Substitutions in a nanobody directed at a Pseudomonas DUF4404 protein

The target was a DUF4404 family protein from Pseudomonas: MPDREKLKQQADIVSKQLEEHPDLPLEKRQALEKLVADLNFQLQMEPGAQSPSIADDFNKAAIEFESSHPGLAGAFRNIVTTLGSMGI

The starting nanobody, numbered sequentially along its chain, was: QGQLVESGGGLVQPGGSLRLSCADAGSTSSFFFMGWYRQAPGKERELVAKIYSDGTIDYADFVKGRFTISRDNAKSTLYLQMNSLKPEDTAMYYCAKATRLSSTDWYAYWGQGTRVTVSA

Predicted complex (target, then binder):
Amino acid sequence: MPDREKLKQQADIVSKQLEEHPDLPLEKRQALEKLVADLNFQLQMEPGAQSPSIADDFNKAAIEFESSHPGLAGAFRNIVTTLGSMGI
Amino acid sequence: QGQLVESGGGLVQPGGSLRLSCADAGSTSSFFFMGWYRQAPGKERELVAKIYSDGTIDYADFVKGRFTISRDNAKSTLYLQMNSLKPEDTAMYYCAKATRLSSTDWYAYWGQGTRVTVSA
């Protein structure tokens, strides 16, 4: 399914960008890592999307990081867009 | 490859309690999170509760303080204490484990499930 493969690629991009930003406060990094883990878990465990709140969480993250880390914020927005195209 | 084995399901009256166990037999103890999911007939599997390796816990909104997740690290066993059970809690309950080998390599396991039936 193209949308699920696209989400996996987008999650991988976020994971790599988190590694490229060691300056992130530890609490923020840990929260973002949990969010990425939740997405990856849902993608690997069941075909249907399970949590509509995950799109809200990524959107909040995009807003939070828009000024300080625009590349990361863009990656979050891409995930939100893909989730929306899947009806989430 | 580890194997998750759930136990503790059964038939209980409304208002009753059950304690589910999930043994992580034959695997490493490393995990990113473990959790309980449930699936009622004709519905999609949904999160009940999960616990991350750092001790952080998330509960689904419908739990409303009725269930408590915990893990005994020495026994590699995940628990779900379910109190004030309602007929709506009737479902197959599955244990799940998420592990991370690298920033992009995630693996997940499901148990075979244990049935919980809440009826008069």

All structures and effects described here were computed predictions, not measurements, and may not reflect real binding.

The first candidate combined K50R and Y107K. Lys50 in the nanobody's CDR2 had formed a salt bridge with target Asp38, while Tyr107 in CDR3 had only grazed target Gln44. Predicted affinity was essentially unchanged, and the starting design remained the parent. In a shifted pose, Arg50 lay against target Phe41 and paired with target Glu46, but contacts with target Lys34 were lost, perhaps cancelling the gains.

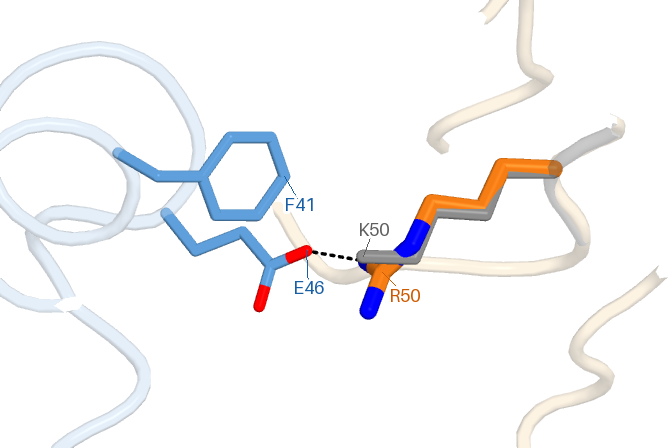
K50R near target Phe41 and Glu46, with the old binder laid onto the new pose (old side chain gray, new orange, target residues blue). Dashes in these pictures mark polar contacts in a single prediction; the discussion ignores those that don't recur across predictions.

F32A and S103R were tried together. Phe32 in CDR1 had rested on target Glu33, Lys34 and Ala37, and Ser103 in CDR3 had hydrogen-bonded to target Ser15 and Glu19. The pair was expected to enhance affinity greatly, and this candidate became the parent. Ala32 kept little contact, whereas Arg103 stretched along target Ser15 and Lys16 and formed a salt bridge with Glu19. Longer reach at 103, less crowding at 32, or both could have been responsible.

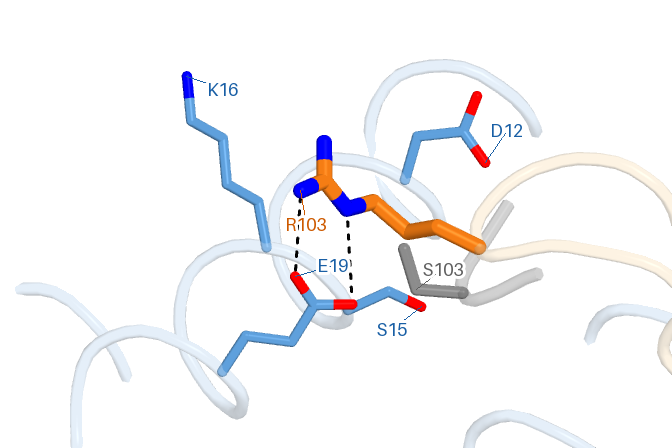
S103R beside target Asp12, Ser15, Lys16 and Glu19.

The next candidate carried K50R, Y52F and W106F. Lys50 and Tyr52 had both bonded to target Asp38, with Tyr52 also leaning on target Lys34. Trp106 in CDR3 had covered target Ala37 and Asn40 and made a backbone hydrogen bond to Gln44. A large reduction in affinity was expected, and the nanobody could not be placed reliably. Losing the tyrosine hydroxyl and shrinking the tryptophan ring were plausible costs, though inseparable from that of K50R.

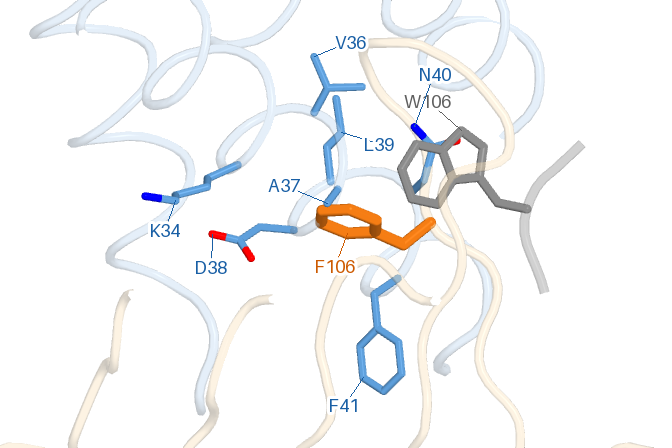
W106F laid onto the parent's pose, with target Lys34 and Val36 through Phe41.

R103I replaced the arginine that touched target Ser15 and Lys16 and paired with Glu19. Expected affinity stayed about level, so the parent was retained. Ile103 nestled against target Ser15 and Glu19, suggesting that nonpolar contact with this helix could stand in for the salt bridge.

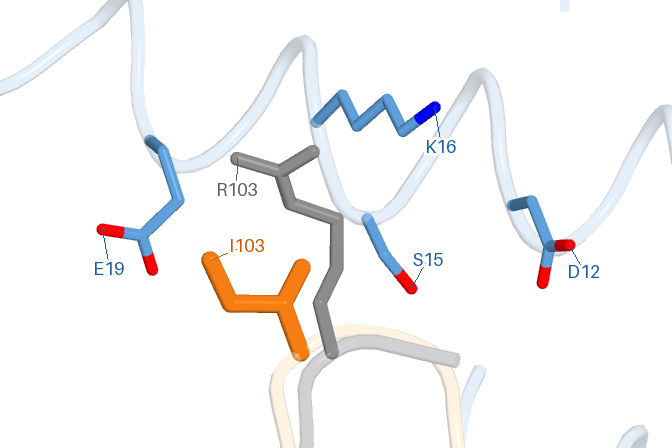
R103I with target Asp12, Ser15, Lys16 and Glu19.

R103W exchanged the same arginine, the partner of target Glu19, for an aromatic residue. This substitution was expected to reduce affinity. Trp103 touched only target Ser15, and its broad, rigid ring probably followed the helix surface less well than arginine or isoleucine.

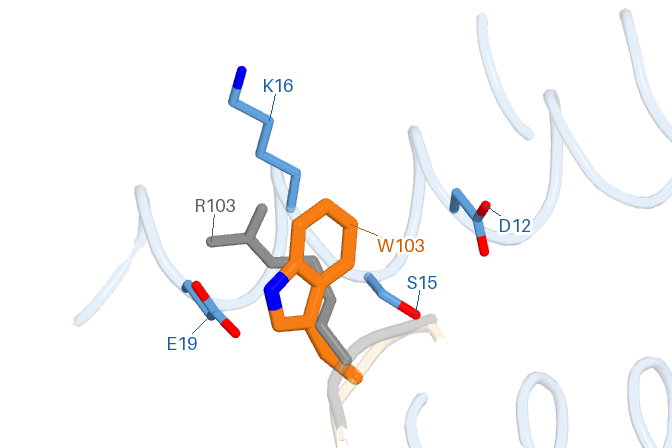
R103W with target Asp12, Ser15, Lys16 and Glu19.

D54K, T104G and W106T spanned CDR2 and CDR3. Asp54 had formed a salt bridge with target Lys34, Thr104 had touched target Asp12 and bonded through its backbone to Lys8, and Trp106 had covered target Ala37 and Asn40. Together they were expected to reduce affinity sharply. No dependable pose emerged, and charge reversal, a more flexible loop and loss of the indole ring might each have contributed.

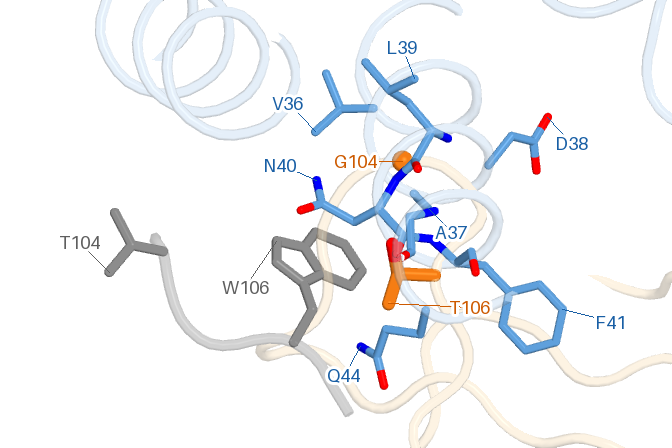
W106T and T104G laid onto the parent's pose, with target residues including Ala37, Asn40 and Gln44.

Y107P altered a residue that merely brushed target Gln44. The prediction was a severe reduction in affinity, with no trustworthy pose. So slight a contact could not explain this, but proline restricts the backbone and may have distorted CDR3 beside Trp106.

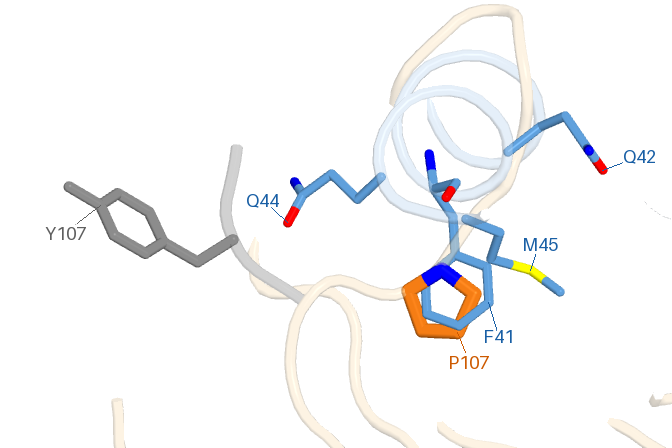
Y107P laid onto the parent's pose, near target Phe41, Gln42, Gln44 and Met45.

D54K was then made alone, at the aspartate paired with target Lys34. It was expected to reduce affinity greatly, and the binding geometry became uncertain. The likely cause was the replacement of an attraction with repulsion between two lysines.

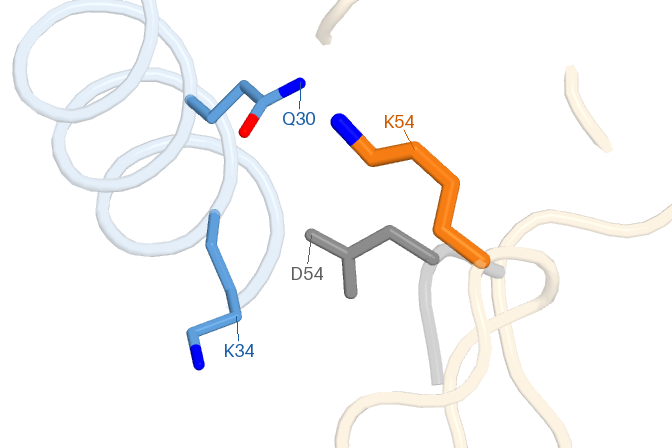
D54K beside target Gln30 and Lys34.

Another candidate joined Y52D and Y107N. Tyr52 had lain against target Lys34 and hydrogen-bonded to Asp38, while Tyr107 scarcely reached target Gln44. Predicted affinity fell steeply, and no pose was well defined. An aspartate at 52 would remove aromatic packing and bring negative charge near target Asp38, although Y107N may also have mattered.

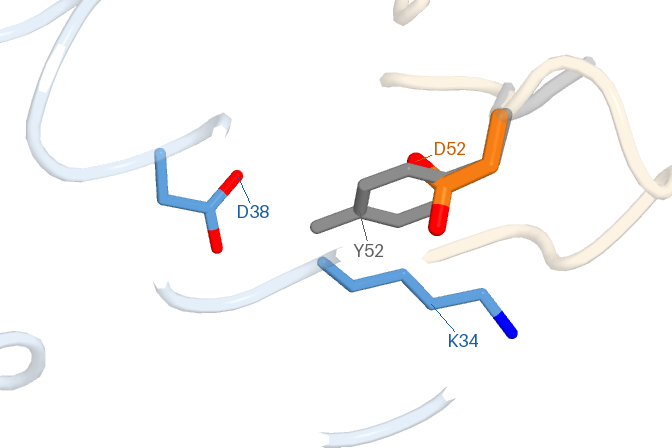
Y52D laid onto the parent's pose, with target Lys34 and Asp38.

K50R was next examined by itself, changing the lysine that bridged to target Asp38. Although it preserved the charge, it was expected to reduce affinity markedly, and it left no reliable pose. The larger guanidinium group may not have fitted the existing arrangement. The first candidate had tolerated it, but in a shifted pose, on a different parent and alongside Y107K.

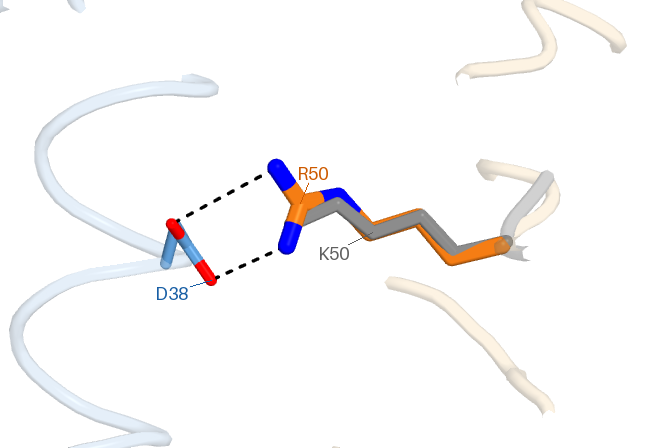
K50R beside target Asp38.

A98I enlarged a CDR3 alanine that touched target Phe41. An enhancement of affinity was expected, and the candidate became the new parent. Ile98 contacted both Asn40 and Phe41 of the target, probably filling space that alanine had left open. Elsewhere in the loop, Arg100 gained a hydrogen bond to target Ser15 and a salt bridge with target Glu33, and Trp106 reached target Val36, suggesting that CDR3 sat more snugly.

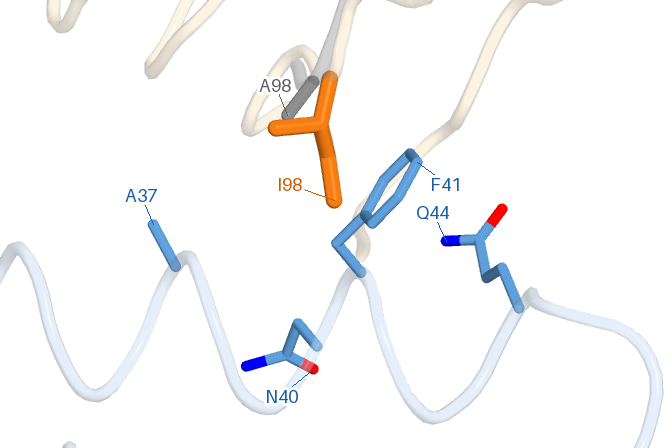
A98I among target Ala37, Asn40, Phe41 and Gln44.

R103H and T104Q changed neighbouring residues. Arg103 had spanned target Ser15, Lys16 and Glu19, and Thr104 had met target Lys8 and Asp12. The combination was expected to reduce affinity. His103 hydrogen-bonded to target Glu19 but no longer reached Ser15 or Lys16, and Arg100 lost its bridge to target Glu33. Since Gln104 kept the threonine's contacts, histidine seemed the likelier cause, though it was not tested alone.

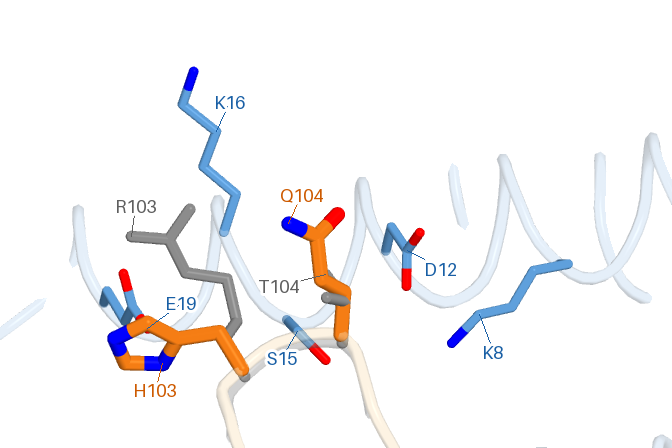
R103H and T104Q with target Lys8, Asp12, Ser15, Lys16 and Glu19.

A32V, K50F and R100E involved all three CDRs. Ala32 had only skimmed target Ala37, Lys50 had paired with target Asp38, and Arg100 had linked target Ser15 and Glu33. Greatly reduced affinity was predicted, without a credible pose. Neither salt bridge could have survived, and Glu100 might have repelled target Glu33, but the individual costs were unresolved.

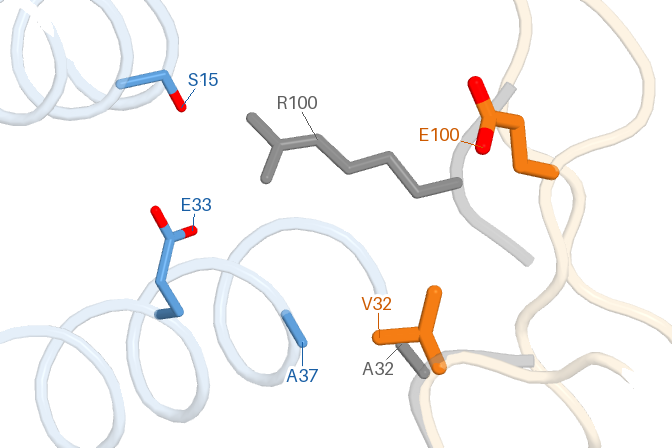
R100E and A32V laid onto the parent's pose, with target Ser15, Glu33 and Ala37.

T56Q and T104M lengthened two threonines. Thr56 in CDR2 had hydrogen-bonded to target Lys34, and Thr104 had contacted target Lys8 and Asp12. Little change in affinity was expected, and the parent was kept. Gln56 preserved the hydrogen bond and added some packing against the same lysine, while Met104 reproduced the earlier contacts. Position 104 was probably tolerant because its bond to target Lys8 came from the backbone.

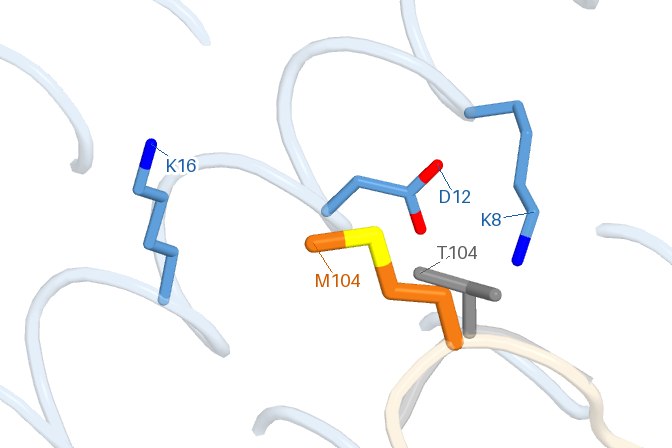
T104M near target Lys8, Asp12 and Lys16.

F33P, Y52L and R103S were introduced together. Phe33 in CDR1 had rested on target Ala37 and Phe41, Tyr52 had engaged target Lys34 and Asp38, and Arg103 had run along target Ser15, Lys16 and Glu19. These substitutions were expected to reduce affinity substantially, and the complex could not be modelled with confidence. Removing two aromatic rings and shortening residue 103 presumably stripped away too much contact.

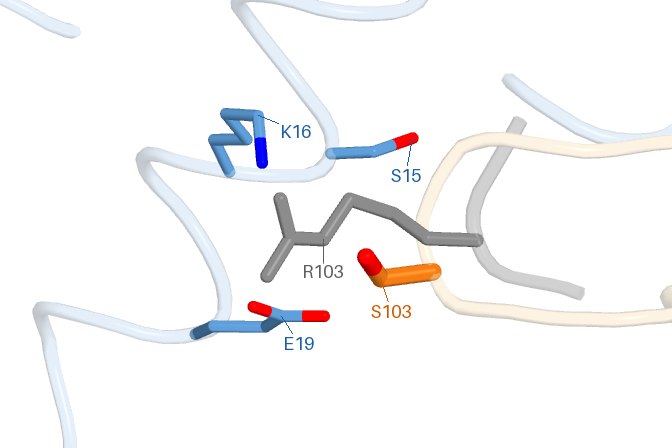
R103S beside target Ser15, Lys16 and Glu19.

A further candidate contained D54Y, R100K and Y107I. Asp54 had paired with target Lys34, Arg100 had bonded to target Ser15 and Glu33, and Tyr107 had lain at the edge of target Gln44. The expected result was reduced affinity. Tyr54 lay against target Gln30 and bonded to its backbone, Lys100 found no steady partner, and Ile107 stayed peripheral. Target Lys34 lost its bond to Thr56 but paired with the nanobody's Asp58, which also sat near the like-charged target Asp38. The new contacts apparently did not repay those lost.

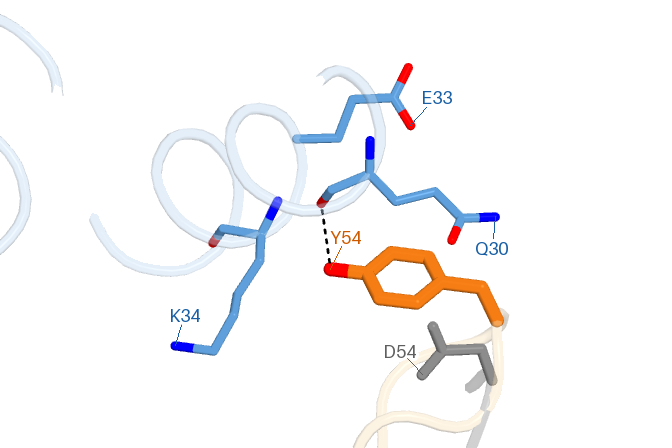
D54Y with target Gln30, Glu33 and Lys34.

R103L, T104L and Y107K all fell within CDR3. Arg103 had contacted target Ser15, Lys16 and Glu19, Thr104 had met target Lys8 and Asp12, and Tyr107 had grazed target Gln44. This set was expected to enhance affinity and was carried forward. Leu103 lay on target Ser15 and Glu19, Leu104 kept the threonine's contacts and added target Lys16, and Lys107 remained marginal. The leucines may have covered the nonpolar stems of these charged side chains well, although no single substitution could be credited.

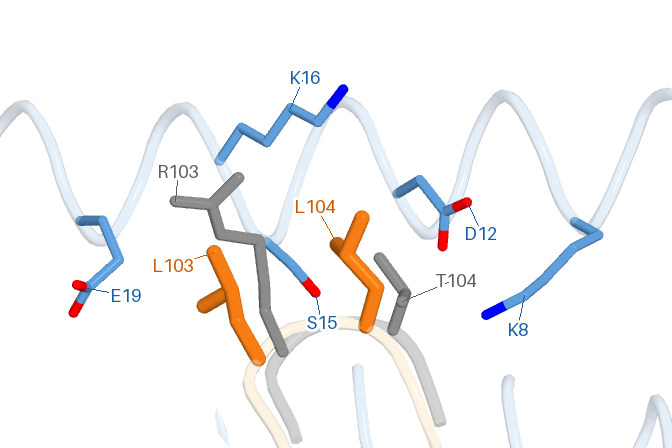
R103L and T104L with target Lys8, Asp12, Ser15, Lys16 and Glu19.

That candidate was the best overall. It differed from the start by F32A, A98I, S103L, T104L and Y107K, had a confidently predicted interface, and was expected to have greatly enhanced affinity.

Its sequence was: QGQLVESGGGLVQPGGSLRLSCADAGSTSSFAFMGWYRQAPGKERELVAKIYSDGTIDYADFVKGRFTISRDNAKSTLYLQMNSLKPEDTAMYYCAKITRLSLLDWKAYWGQGTRVTVSA

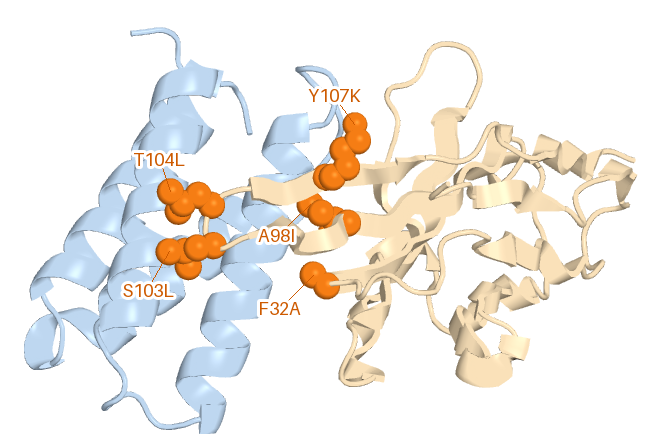
The whole final complex, with the target pale blue, the binder pale orange and the side chains that differ from the start as orange spheres.

Overall, the predictions favored a binder that surrounded target Ala37, Asn40 and Phe41 with nonpolar and aromatic side chains, supplied by Phe33, Tyr37, Ala96, Ile98, Trp106, Ala108 and Trp110, with isoleucine preferred to alanine at 98. Beside this patch they favored complementary polar groups: Lys50 and Tyr52 for target Asp38, Asp54 and a hydrogen-bonding residue at 56 for target Lys34, and Arg100 for target Ser15 and Glu33. Along the target helix from Lys8 to Glu19, arginine or a branched aliphatic residue suited binder position 103, and threonine, methionine or leucine suited 104. Alanine sufficed at 32. The clearest choices to avoid were lysine at 54, arginine at 50, tryptophan at 103 and proline at 107, while every candidate that replaced Phe33, Tyr52, Arg100 or Trp106 also fared worse, though always in company with other substitutions.